Reshaping a nanobody against a Streptomyces STAS domain-containing protein

The target, a STAS domain-containing protein from Streptomyces: MTERPESSVSTRHDTAADLSVTHRGPVPVVAAAGSLDADNVDELQTALADACASGAAADPSAPFGPRVRTVLDLSGLHFADSSVLHVLLESQRQHRATGKQLVVCGPFRPVVHRLFDVTGTAEFFDLSEDLETALSAAR

The starting nanobody: QVQLQESGGGLVQPGGSLRLSCAASGSIVGNHIVGWYRQAPGKQREPVAISLSESATGYAEPVKGRFTISRDNAQNKVYLQMNSLKPEDTAVYYCWLLDLETEERSWGQGTQVTVSS

Computed backbone of the complex, before any changes:
Amino acid sequence: MTERPESSVSTRHDTAADLSVTHRGPVPVVAAAGSLDADNVDELQTALADACASGAAADPSAPFGPRVRTVLDLSGLHFADSSVLHVLLESQRQHRATGKQLVVCGPFRPVVHRLFDVTGTAEFFDLSEDLETALSAAR
Amino acid sequence: QVQLQESGGGLVQPGGSLRLSCAASGSIVGNHIVGWYRQAPGKQREPVAISLSESATGYAEPVKGRFTISRDNAQNKVYLQMNSLKPEDTAVYYCWLLDLETEERSWGQGTQVTVSS
């Protein structure tokens, strides 16, 4: 396995994730690729919390406009376990508490699709089929 | 296979509270996901709340801030505390449990909640 930053930077095949944060206009996009599990999921939690905090503020004087959102793009994940769901629930709670929306997009690889389906959690999240749909969706 | 039985439903006025209980015949353990769904007359069943663990919970948007799911694994119980009830909360409420190891899902028989003045 590889050397790690701060003590564990280089990726291991089973626990490595590549996270990137970009912006599409005012929308932060957090993209995750590789594998997410309990060993590295805290990095995702931090990235989503930062995106929530740094995104445009909800405008209470315009409550009917498009909701301020963060997009989490999981199309590059080929492995995820239930620790990811814990992070998604917490991040959704944080977004909603400030009037914002977390949208999670695919296309989901089969193992990620199955995680949502088996756990019955799909109906608790705002899921989109791909990044462009997530960026263009109405509230 | 776990058998589930809900209780605690009834008739309540708007703004009132109810606490639903769900008794499991077998053990509830840490790898069980539990939750509540509801079905109003003439509508499809919809999610209400889910608990991945004692601290990891999720709620459907219409009930957020008003409902709280909890679990007592030692007593094999799942609860739904329902506050600030509204007429649109009127439905049959179903408890469910998923064993992640076996992928077996169990449903309760349902308990009626009616919110009406």

The site is mostly helical. It offers nonpolar side chains (Leu85, Leu89, Val118, Phe124), polar ones (His86, Thr119, Thr121) and charges (Arg96, Arg114, Glu123), which the nanobody meets with its three CDR loops and part of its framework. All structures and changes in binding described here are computed, not measured. Numbering is sequential along each chain, and each step mutates the parent sequence, the best design so far.

1. What does L98Y + L100M + R105T do in CDR3? Result: it is expected to reduce affinity greatly. In the parent sequence, Leu98 rests on target Val118 and Thr119, Leu100 grazes Thr119, and Arg105 hydrogen-bonds to the Val118 backbone. The variant cannot be placed reliably, so the responsible mutation is unknown.

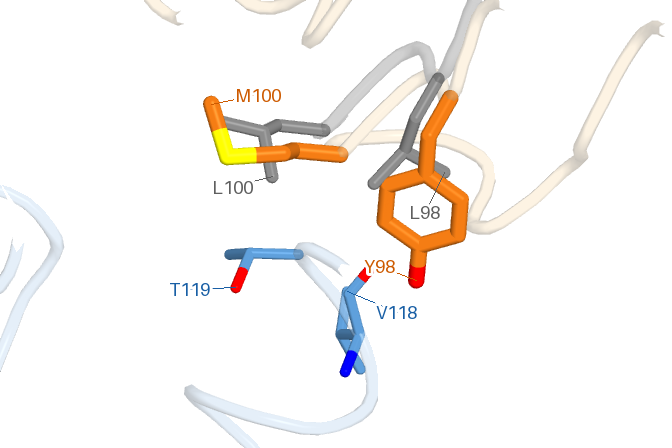
L98Y + L100M laid onto the parent pose, with old side chains gray, new ones orange, and target Val118 and Thr119 blue. In every panel, a dashed line is a polar contact in that particular model; the description keeps to bonds found in a majority of the models.

2. How does L52E + T57L fare in CDR2? Result: a large reduction in affinity is expected. Binder Leu52 lies against target Leu85, His86 and Leu89, while Thr57 only brushes Leu89. No dependable pose emerges, but burying a charged glutamate among leucines is a plausible cost.

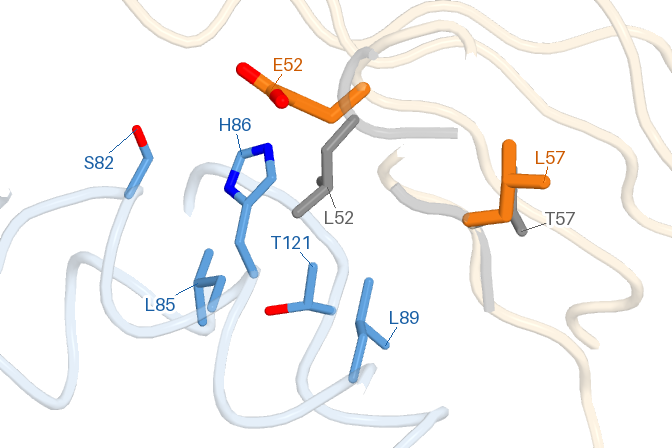
L52E + T57L overlaid on the parent pose near target Leu85, His86 and Leu89.

3. What follows from I33V + L98N? Result: the pair is expected to enhance affinity and is carried forward. In CDR1, Val33 eases away from target Thr119, while Asn98 trades nonpolar contact for a hydrogen bond to the target Val118 backbone. Binder Arg105 loses its bond to that backbone, Leu100 settles onto Thr119, and Lys64 no longer holds its charge near target Arg96. Either mutation could underlie the gain.

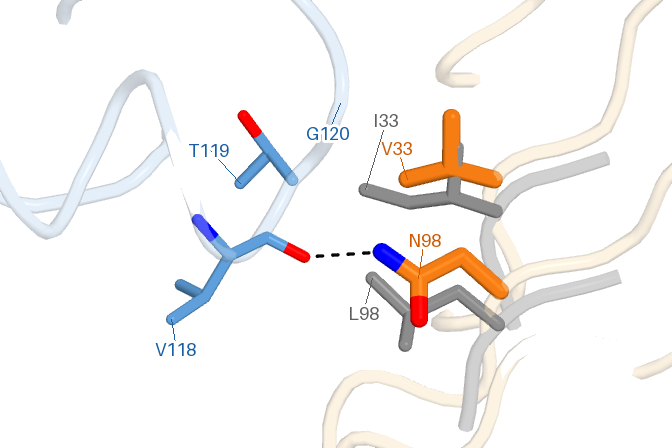
I33V + L98N beside target Val118, Thr119 and Gly120.

4. What about V34T + A56L + L100M, one mutation in each CDR? Result: this is expected to reduce affinity sharply. Binder position 34 has no steady target contact before or after, and Leu56 meets target His86 as alanine did. Met100 keeps leucine's contact with target Thr119 but loses Val118, one possible cause.

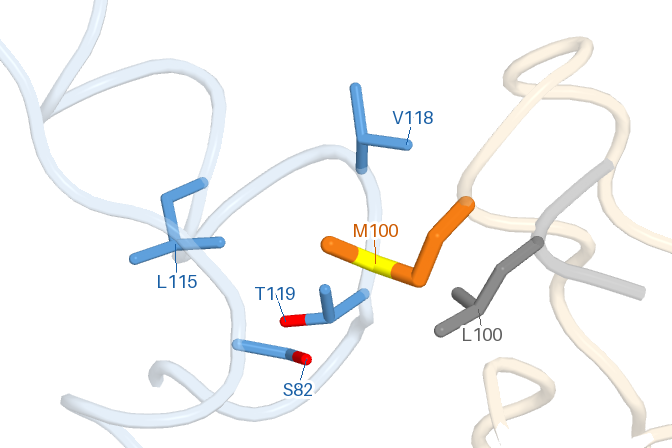
L100M with target Leu115, Val118 and Thr119.

5. What does L100A do alone? Result: greatly reduced affinity is expected. Binder Leu100 covers target Val118 and Thr119, whereas alanine scarcely reaches Val118. The position seems to need enough nonpolar bulk to span both.

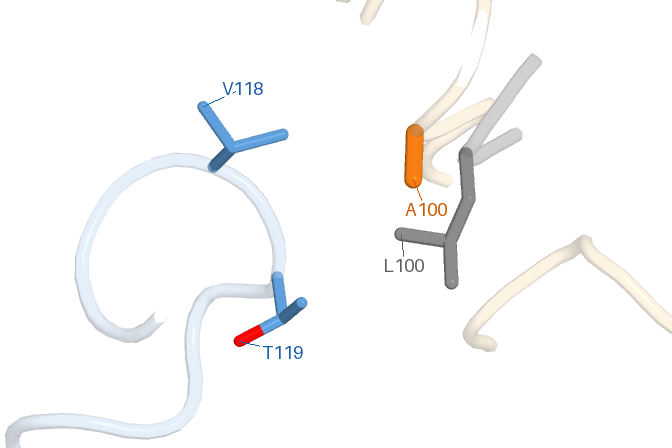
L100A facing target Val118 and Thr119.

6. How does L52S + L100I compare with the parent sequence? Result: it is expected to reduce affinity substantially. Serine would offer little surface to target Leu85 and Leu89, and isoleucine's earlier branch might fit target Val118 and Thr119 poorly. Without a trustworthy pose, both explanations are conjecture.

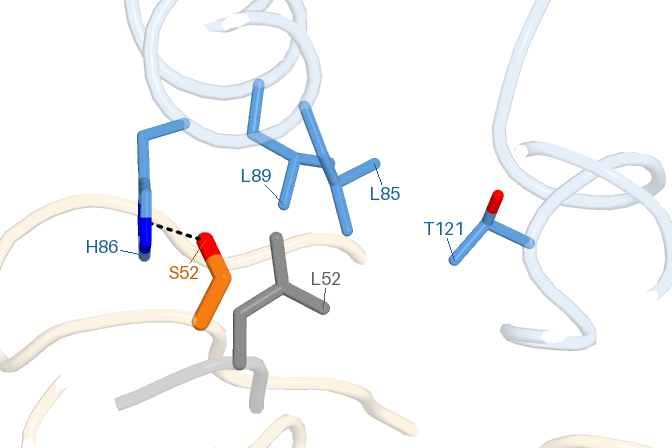
L52S among target Leu85, His86 and Leu89.

7. What happens with L52V + G58F + Y59L in CDR2? Result: expected affinity falls steeply. Binder Gly58 skims target Leu89 and Phe124, perhaps leaving no room for a ring, and valine shortens side chain 52. Tyr59 bonds to target Arg96 through its backbone, which leucine could in principle preserve. The variant's placement is too uncertain to tell.

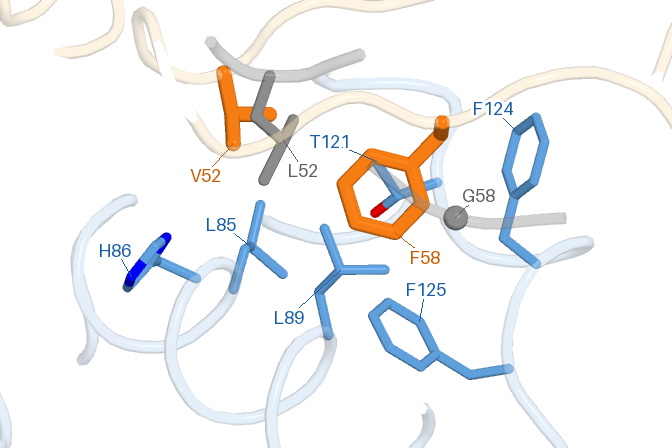
L52V + G58F near target Leu85, Leu89 and Phe124.

8. What is the effect of S53D in CDR2? Result: it is expected to enhance affinity and joins the parent sequence. Serine hardly meets target His86, but aspartate hydrogen-bonds to it. A carboxylate is a good acceptor for a histidine NH, which probably explains the gain.

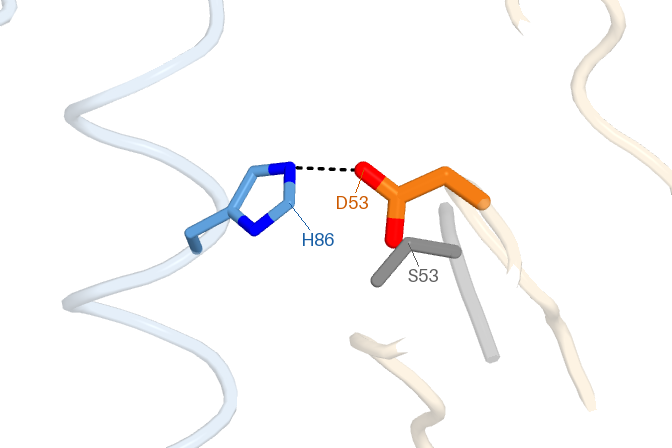
S53D next to target His86.

9. Where does L52F + D53N lead? Result: a large loss of affinity is expected. Phenylalanine may crowd the target Leu85, His86 and Leu89 patch, and neutral asparagine may partner His86 less well than aspartate. No reliable pose is available to check either idea.

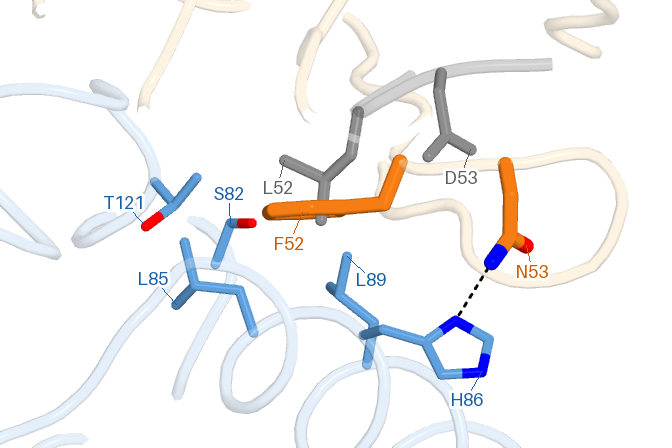
L52F + D53N with target Leu85, His86 and Leu89.

10. What comes of V29T + S55T + W96N? Result: the trio is expected to enhance affinity and is kept. Binder position 29 in CDR1 still lacks steady contact, and 55 in CDR2 still grazes target His86. In CDR3, Asn96 gives up tryptophan's contact with target Gly120. Binder Tyr37 moves its hydrogen bond from target Glu123 to the Gly120 backbone, and Asn98 switches from the Val118 backbone to that of Thr119. Removing the bulky ring may permit this, though no step isolates it.

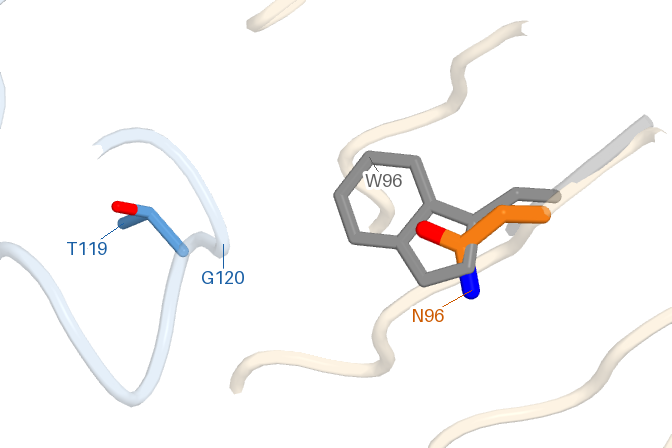
W96N beside target Thr119 and Gly120.

11. How does I50N in CDR2 turn out? Result: it is expected to reduce affinity severely. Binder Ile50 sits against target Thr121 and Phe124, and the variant finds no convincing pose. A polar amide probably suits the phenylalanine's nonpolar face poorly.

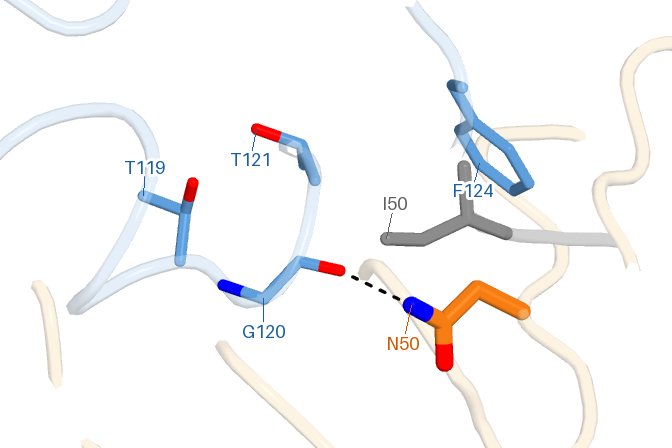
I50N near target Thr121 and Phe124.

12. What does L52Q + R105T bring? Result: much lower affinity is expected. Binder Gln52 retains target Leu85 and His86 but loses Leu89. Arg105, now bonded to the target Asp117 backbone, gives way to a threonine with no steady contact, and binder Tyr37 leaves target Phe124. Any of these losses could matter.

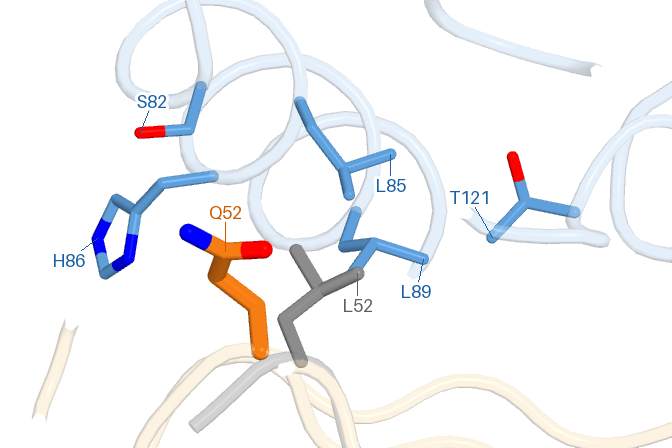
L52Q facing target Leu85, His86 and Leu89.

13. And I50V? Result: it is expected to leave affinity about unchanged, and the parent sequence stays. Valine loses target Thr121 but keeps Phe124, while binder Asn98 touches target Thr119 without its hydrogen bond. Set beside I50N, this suggests that nonpolar character matters more here than exact size.

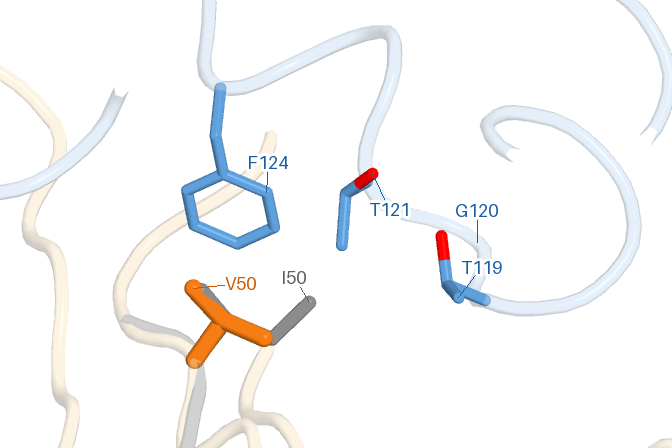
I50V with target Thr121 and Phe124.

14. How does D53H + T57R + R105Y perform? Result: the combination is expected to reduce affinity greatly. It replaces the binder side chains bonded to target His86 and the Asp117 backbone, and puts a charge near target Leu89. Each could be costly, but the new contacts cannot be modelled with confidence.

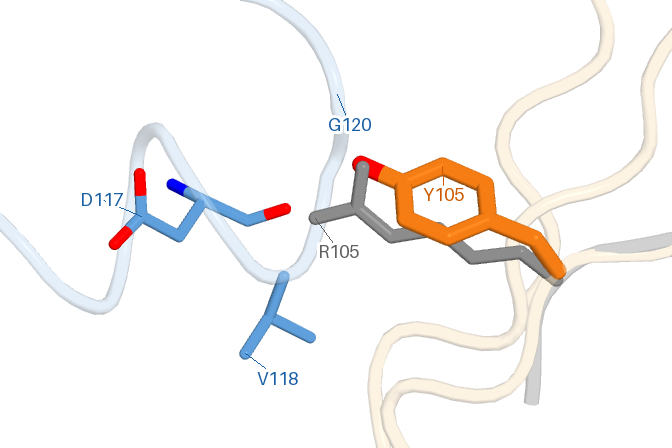
R105Y superimposed on the parent pose by target Asp117, Val118 and Gly120.

15. What does N98V change? Result: it is expected to reduce affinity. Valine's side chain cannot hydrogen-bond to the target Thr119 backbone and only brushes Val118. Binder Tyr37 also loses target Gly120 and Phe124, so Asn98 may help seat its neighbours.

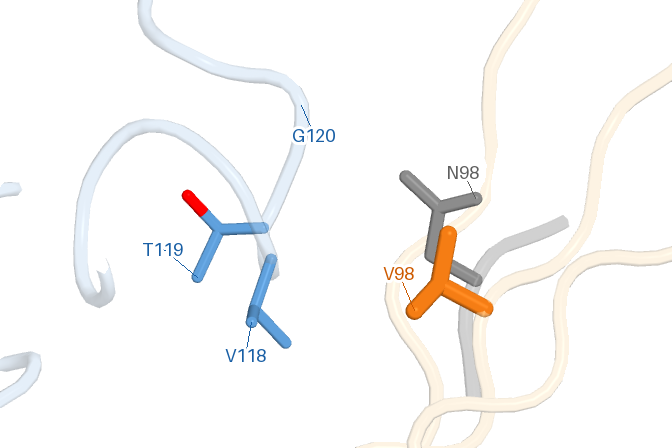
N98V alongside target Val118, Thr119 and Gly120.

16. What if V33I + N98L restores the starting residues at these positions? Result: a large reduction in affinity is expected. Ile33 contacts target Thr119 as valine does, but Leu98 loses the bond to its backbone. Binder Tyr37 again leaves target Gly120 and Phe124, and Tyr59 loses its bond to target Arg96. The resemblance to N98V suggests that position 98 contributes.

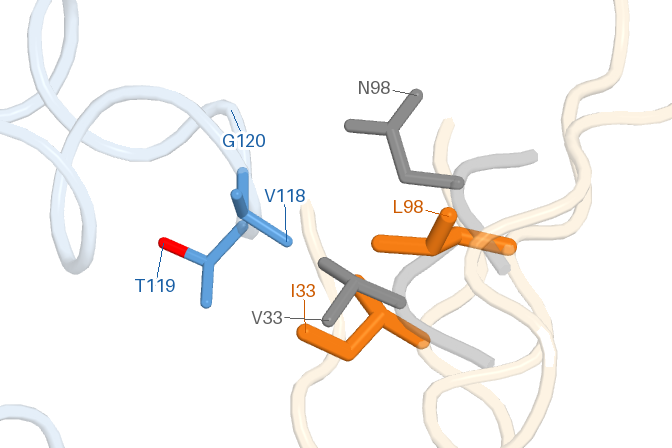
V33I + N98L near target Val118, Thr119 and Gly120.

The best design comes from step 10. It carries V29T + I33V + S53D + S55T + W96N + L98N, which together are expected to enhance affinity greatly over the start, and its interface is confidently predicted.

Its sequence: QVQLQESGGGLVQPGGSLRLSCAASGSITGNHVVGWYRQAPGKQREPVAISLDETATGYAEPVKGRFTISRDNAQNKVYLQMNSLKPEDTAVYYCNLNDLETEERSWGQGTQVTVSS

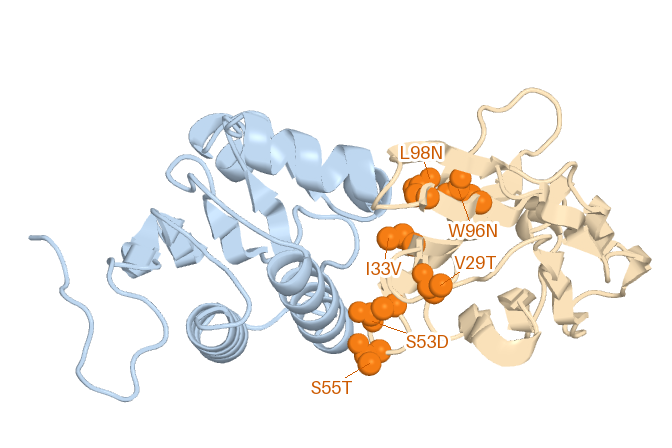
The final complex, with the target pale blue, the binder pale orange and the mutated side chains as orange spheres.

Against this target, the predictions favor medium-sized nonpolar side chains on three patches: binder Ile50 or Val50 on target Phe124, Leu100 across Val118 and Thr119, and Leu52 on Leu85, His86 and Leu89. Every replacement of Leu52 fares badly, though always alongside other mutations.

They also favor hydrogen bonds around these patches, from binder Asp53 to target His86, and from Asn98, Tyr37 and Arg105 to the target backbone at Thr119, Gly120 and Asp117, respectively. A smaller residue at binder position 96 may make room for them. Binder Glu61 and Glu103 form modelled salt bridges with target Arg67 and Arg114, although no step tests these. The clearest things to avoid, judging from predictions for single mutations, are a polar side chain at binder position 50, a very small one at 100 and a nonpolar one at 98.